Nanobody side chains against the helical face of a DUF982 domain protein

The chemical problem at this site is a greasy surface with charges scattered through it. The target is a DUF982 domain-containing protein from Phyllobacterium, and the patch in question is mostly helical. Ala28, Ile31, Leu32, Ile49, Leu52, Leu55 and Ala56 offer hydrophobic surface, while Arg29, Glu33, Glu45, Lys48 and Lys53 bring charge. Tyr25 adds an aromatic ring, and Met1, Asp3, His57 and Glu58 sit in loops nearby. A binder has to cover the oily part without stranding the charges.

The target sequence is: MDDYRPFKIISVLRDGKSIGITSAYDAARYILEQWPEDAVGPKLETAKIILLKSLAHECSAAVARVAFVEGAKEAGIYIETSLRPPPTAKHGQRLGKRKPARRA

The binder is a nanobody, numbered here sequentially along the chain rather than by an antibody scheme. The starting sequence is: QVQLQESGGGLVQAGGSLRLSCAASGNVSSIIFMGWYRQAPGKEREFVAGIMRTLTAYADSVKGRFTISRDNAKNTVYLQMNSLKPEDTAVYYCAARLRGEPPLYWGQGTQVTVSS

Everything below, structures and binding outcomes alike, was computed rather than measured, so real experiments could disagree.

In the starting model, CDR2 did much of the work. Binder Met52 and Leu55 covered the helices, and binder Arg53 formed a salt bridge with target Glu33. CDR1 contributed Ile32 against Asp3 and Phe33 against Leu52 and Ala56. In CDR3, Arg97 hydrogen-bonded to His57 and to the backbone of target Leu55. Each mutant below was built on the best design so far, which I'll call the parent.

The first mutant carried Tyr58Val, at the end of CDR2. Swap in Tyr58Val and the binder ended up a weaker binder, by prediction. The parent's Tyr58 only grazed target Ile49, and the valine version gave no reliable model of the complex. So the contacts don't explain the loss, and the parent stayed.

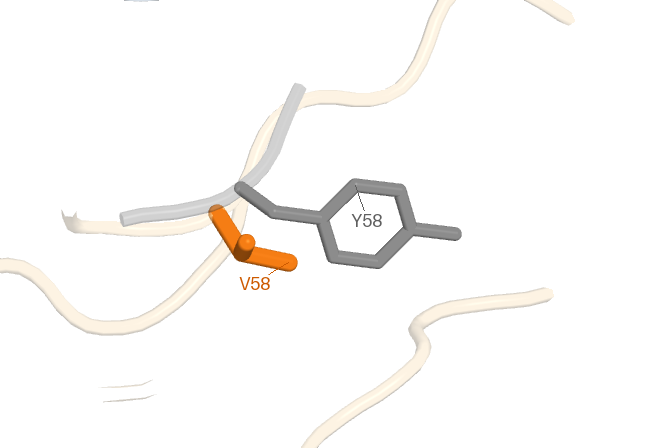
Close-up of Tyr58Val, with the old side chain in gray and the new one in orange; target residues would be blue, but none is close enough to be drawn. Only one of the repeated predictions is pictured each time, with dashes for its possible hydrogen bonds; the text counts only contacts that most of the models share.

The second mutant paired Phe33His in CDR1 with Arg53Tyr in CDR2. The Phe33His + Arg53Tyr variant was predicted to lose affinity for the target. Phe33 had lain against target Leu52 and Ala56, and Arg53 had held the Glu33 salt bridge while touching Arg29 and Leu32. The new pose was unreliable, but tyrosine has no positive charge to offer Glu33, which may have contributed. The pair can't be split, and the parent was kept.

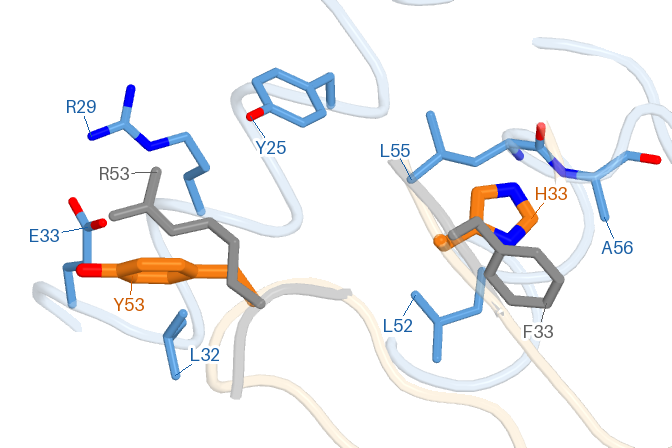
Close-up of Phe33His + Arg53Tyr laid onto the earlier design's pose, with target residues Tyr25, Arg29, Leu32, Glu33, Leu52, Leu55 and Ala56.

Next came Ile51Val in CDR2 plus Leu104Phe in CDR3. Annotation for the binder: Ile51Val + Leu104Phe made it bind the target worse, according to the model. Ile51 had made only marginal contact with target Leu52, and Leu104 had rested on Ala56. With no trustworthy pose for the mutant, the contacts don't say which edit hurt, or how. The parent carried on unchanged.

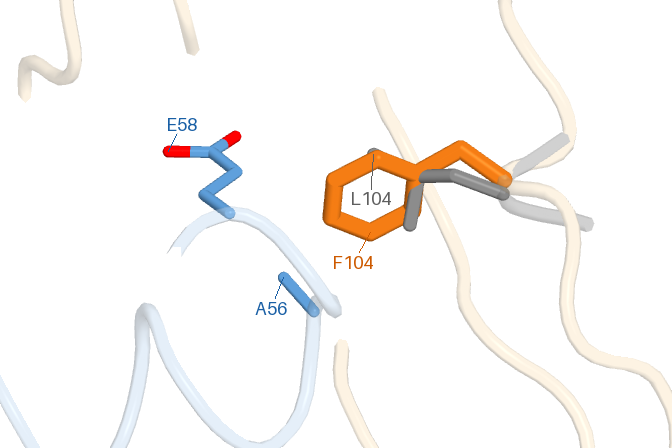
Close-up of Leu104Phe, with target residues Ala56 and Glu58.

The fourth mutant was a single edit, Leu55Ile, in the middle of CDR2. The predicted effect of Leu55Ile on binding was detrimental. Binder Leu55 had nestled against target Ala28, Leu32 and Lys48, and the isoleucine version gave no dependable pose. The two side chains are equally greasy and equal in size, so the branching shape is the likelier issue. Leucine stayed.

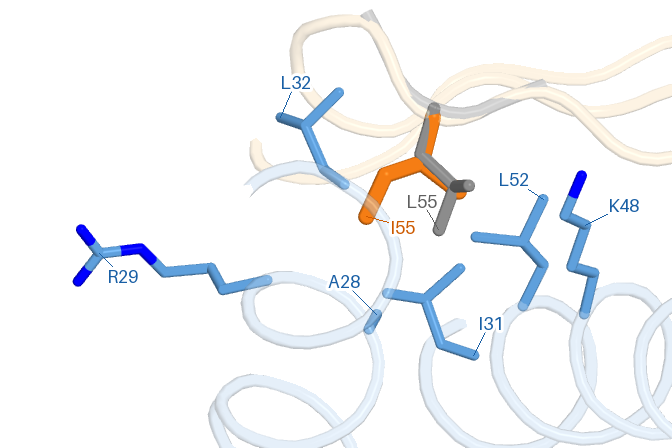
Close-up of Leu55Ile, with target residues Ala28, Arg29, Ile31, Leu32, Lys48 and Leu52.

Then Ile32Gln in CDR1 was combined with Met52Phe in CDR2. Swap in Ile32Gln + Met52Phe and the binder ended up a stronger binder, again by prediction. Residue 32 moved from Asp3 to Tyr25. Residue 52 kept its contacts with Tyr25, Ala28, Arg29 and Leu55 and added target Leu32 and Leu52. A broad aromatic ring plausibly covers more of this greasy surface than methionine did, though the two edits weren't separated. This mutant became the new parent.

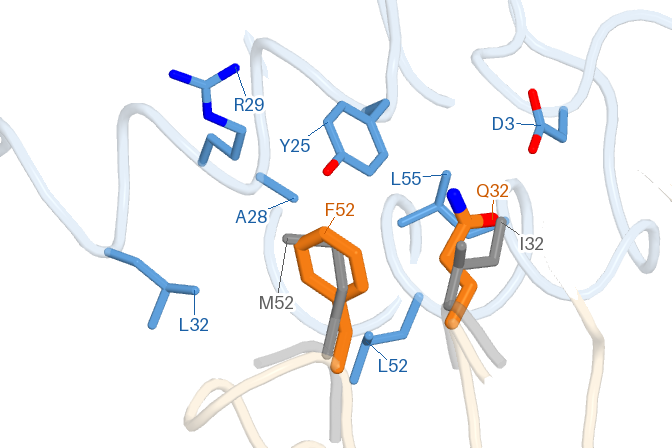
Close-up of Ile32Gln + Met52Phe, with target residues Asp3, Tyr25, Ala28, Arg29, Leu32, Leu52 and Leu55.

On that parent, Phe52Tyr was joined to Leu55Met, both in CDR2. The Phe52Tyr + Leu55Met variant was predicted to lose a great deal of affinity. Phe52 had been spread over six target residues, and binder Leu55 had touched Leu32 and Lys48. No reliable pose came back. Tyrosine's added hydroxyl may sit poorly on such an oily surface, but the methionine could equally be to blame. The parent was retained.

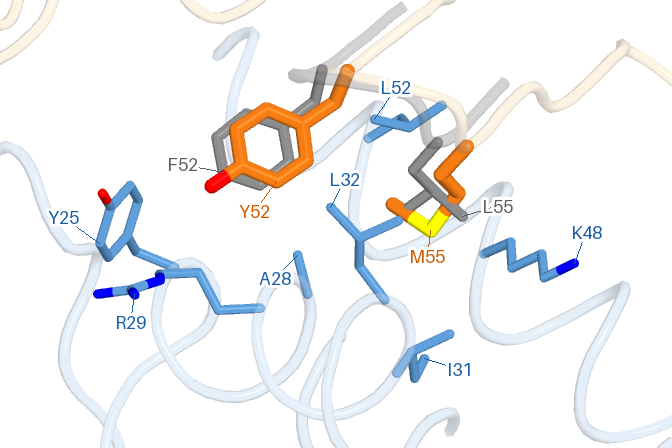
Close-up of Phe52Tyr + Leu55Met, with target residues Tyr25, Ala28, Arg29, Ile31, Leu32, Lys48 and Leu52.

Gln32Ser tested CDR1 on its own. Annotation for the binder: Gln32Ser made it bind the target much worse in the predictions. Gln32 had lain against Tyr25, and the serine mutant had no dependable pose. Both side chains are polar, so the likely difference is length, with serine perhaps too short to cover Tyr25. Glutamine stayed.

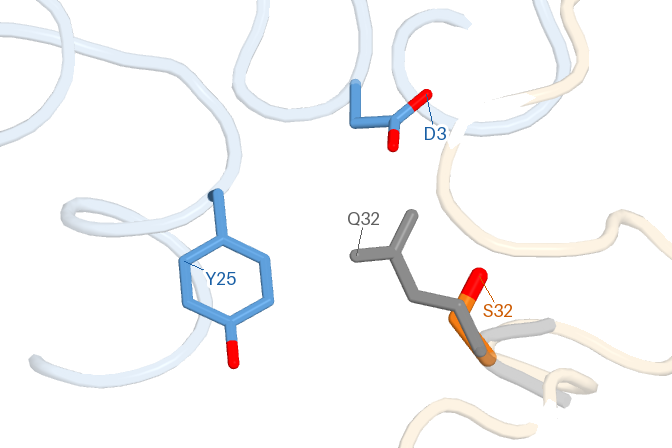
Close-up of Gln32Ser, with target residues Asp3 and Tyr25.

The next mutant joined Phe33Val in CDR1 to Thr56Gly in CDR2. The predicted effect of Phe33Val + Thr56Gly on binding was strongly favorable. Val33 still touched Ala56 but traded target Leu52 for target Leu55. Position 56 made only fleeting contact before and after. Nearby, binder Leu55 gained Ile31, while Ala57 lost Leu52 and Arg97 lost its hydrogen bond to the backbone of target Leu55. The smaller valine may have let the loops settle better, but the contact changes are mixed and the credit is shared. This became the parent.

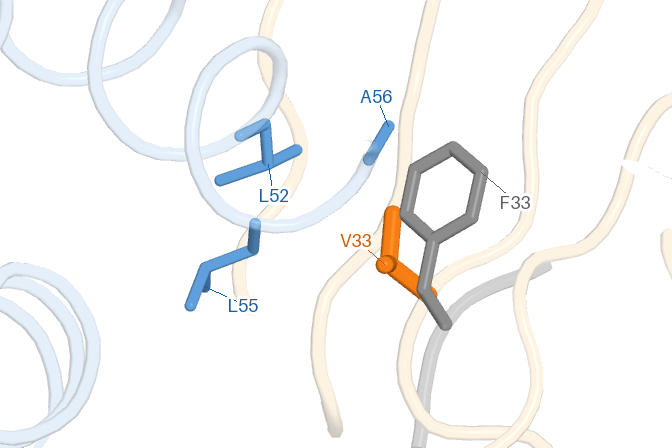
Close-up of Phe33Val, with target residues Leu52, Leu55 and Ala56.

Leu55Ile then returned, this time with Gly100Asn in CDR3. Swap in Leu55Ile + Gly100Asn and the binder ended up a far weaker binder, as modelled. Binder Leu55 had by now covered Ala28, Ile31, Leu32 and Lys48, and the backbone of Gly100 had hydrogen-bonded to Asp3. The mutant's pose was unreliable. Isoleucine had already looked unfavorable alone, while asparagine's share remains unknown. The parent stood.

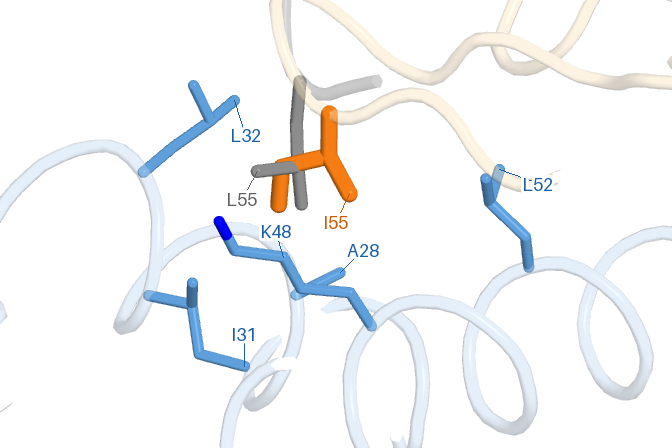
Close-up of Leu55Ile, with target residues Ala28, Ile31, Leu32, Lys48 and Leu52.

Two neighbors in CDR2 changed together next, Phe52Trp and Arg53His. The Phe52Trp + Arg53His variant was predicted to lose affinity heavily. Trp52 kept every contact Phe52 had made. His53, however, only skimmed Tyr25 and Leu32, where Arg53 had hydrogen-bonded to Tyr25 and paired with Glu33. Losing that salt bridge is the plainest suspect, though tryptophan's extra bulk isn't cleared. The parent was kept.

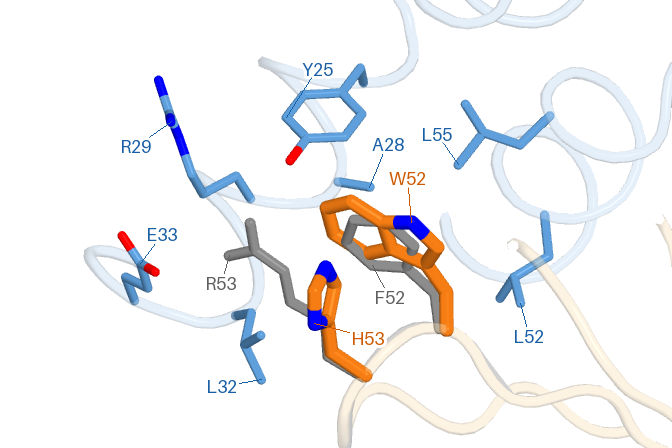
Close-up of Phe52Trp + Arg53His, with target residues Tyr25, Ala28, Arg29, Leu32, Glu33, Leu52 and Leu55.

Pro102Ser was a single edit in CDR3. Annotation for the binder: Pro102Ser made it bind the target better, by prediction. Pro102 had leaned on Met1, whereas Ser102 hydrogen-bonded to His57. Arg97 gave up its own bond to His57 and regained the one to the backbone of target Leu55. Serine has a hydroxyl that proline lacks, which probably explains the new bond. The edit was carried forward into the parent.

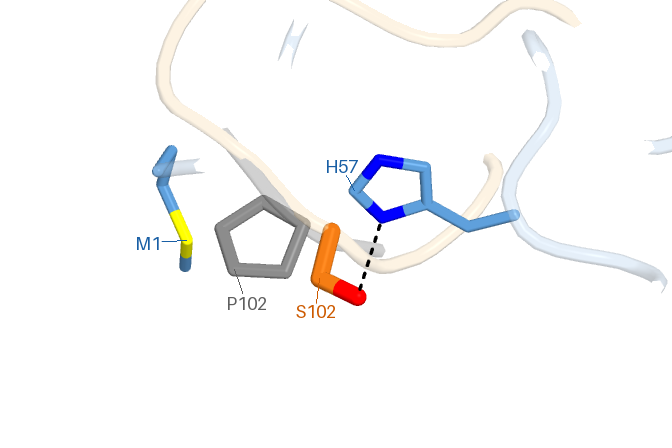
Close-up of Pro102Ser, with target residues Met1 and His57.

Leu55Phe asked whether position 55 would take a ring. The predicted effect of Leu55Phe on binding was detrimental. Phe55 touched the same four target residues as leucine had, Ala28, Ile31, Leu32 and Lys48, so the contact list doesn't explain the drop. The larger ring may simply fit less comfortably. The parent kept its leucine.

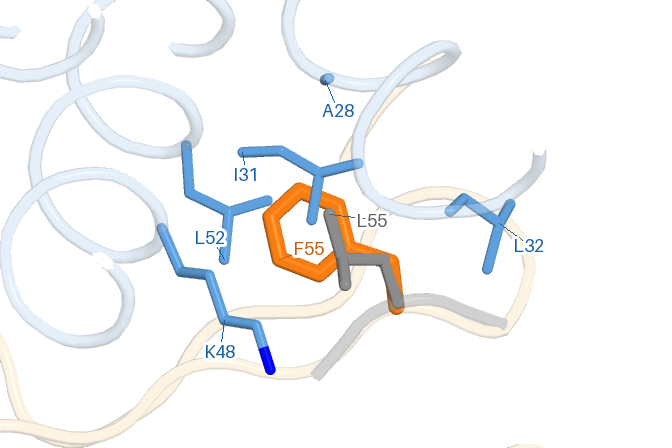
Close-up of Leu55Phe, with target residues Ala28, Ile31, Leu32, Lys48 and Leu52.

Ile51Arg in CDR2 was then paired with Arg97Met in CDR3. Swap in Ile51Arg + Arg97Met and the binder ended up a much weaker binder in the model. Arg51 brushed target Leu52 just as Ile51 had. Met97 kept its contacts with Leu55, Ala56 and His57 but lost the salt bridge with Asp3 and the hydrogen bond to the backbone of target Leu55. Ser102's bond to His57 vanished too. Methionine's lack of charge probably mattered, though Ile51Arg can't be excluded. The parent was unchanged.

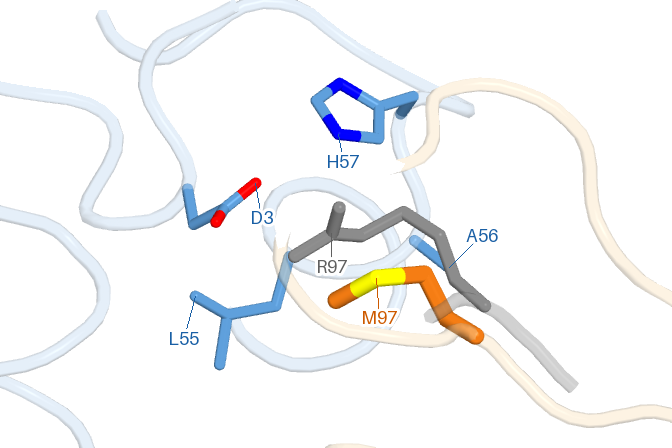
Close-up of Arg97Met, with target residues Asp3, Leu55, Ala56 and His57.

Another pair linked CDR1 and CDR3: Gln32Leu and Arg97His. The Gln32Leu + Arg97His variant was predicted to lose affinity for the target. Leu32 still covered Tyr25 and added target Leu55. His97 kept the hydrogen bond to the backbone of target Leu55 but not the Asp3 salt bridge, and Ser102 again lost His57. The missing salt bridge is a reasonable suspect, with the leucine's effect unresolved. The parent remained.

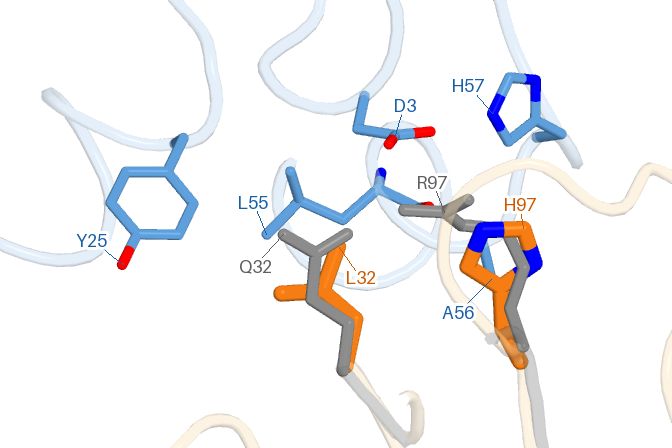
Close-up of Gln32Leu + Arg97His, with target residues Asp3, Tyr25, Leu55, Ala56 and His57.

Phe52Leu tested the CDR2 ring alone. Annotation for the binder: Phe52Leu made it bind the target worse, by prediction. Leu52 held on to Tyr25 and target Leu52 and Leu55 but dropped Ala28 and Arg29. Gln32 lost Tyr25 as well, and Arg53 lost its hydrogen bond there. Leucine is smaller and has no ring, so it probably covers too little. Phenylalanine stayed.

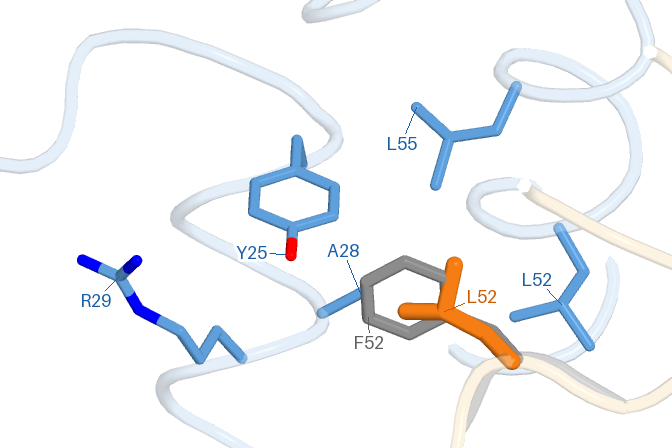
Close-up of Phe52Leu, with target residues Tyr25, Ala28, Arg29, Leu52 and Leu55.

The last mutant combined Leu55Thr in CDR2 with Leu98Ala in CDR3. The predicted effect of Leu55Thr + Leu98Ala on binding was severely detrimental. Binder Leu55 had its four helix contacts, while Leu98 made only slight contact with Asp3. No reliable pose emerged. Threonine is smaller and more polar, a poor match for a greasy groove, but the alanine was never tested separately. The parent stood.

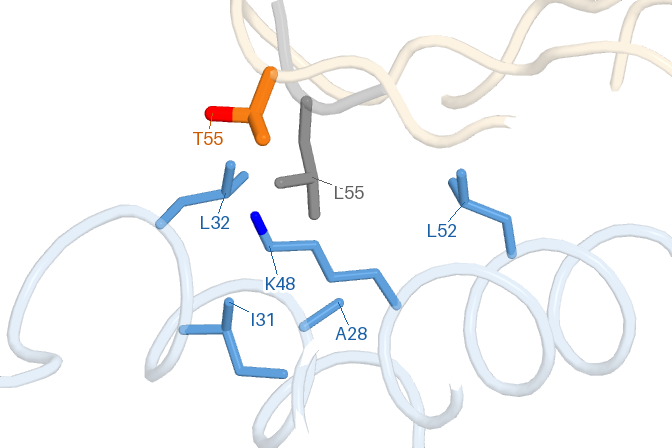
Close-up of Leu55Thr, with target residues Ala28, Ile31, Leu32, Lys48 and Leu52.

That leaves the Pro102Ser mutant as the best overall. It carries Ile32Gln, Phe33Val, Met52Phe, Thr56Gly and Pro102Ser, and is predicted to bind far better than the start, with a confidently modelled interface. Its sequence is: QVQLQESGGGLVQAGGSLRLSCAASGNVSSIQVMGWYRQAPGKEREFVAGIFRTLGAYADSVKGRFTISRDNAKNTVYLQMNSLKPEDTAVYYCAARLRGESPLYWGQGTQVTVSS

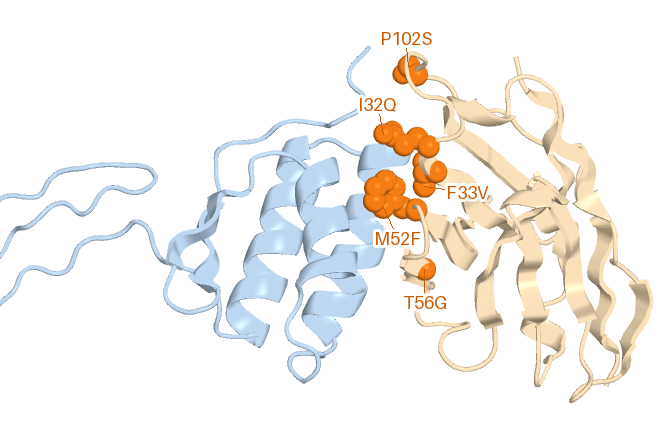
The whole final complex, with the target in pale blue, the binder in pale orange, and the side chains that differ from the start as orange spheres.

So what does this target want from a binder? The predictions favor a greasy CDR2 core with charges placed around it. Position 55 wants leucine: isoleucine and phenylalanine each lost alone, and methionine and threonine lost in pairs. Position 52 favors phenylalanine. Leucine lost alone, while tyrosine and tryptophan lost only in company, so they are less clearly excluded. Arginine looks best at 53, facing Glu33, and at 97, facing Asp3, though every replacement there came with a second edit. In CDR1, position 32 favors glutamine against Tyr25, and serine is the clearest thing to avoid. A small, greasy valine at 33 arrived in a winning pair with Thr56Gly, so that credit stays joint. Serine at 102 earned its place alone, by reaching His57. Tyr58 is best left as it is, even though its contacts don't show why.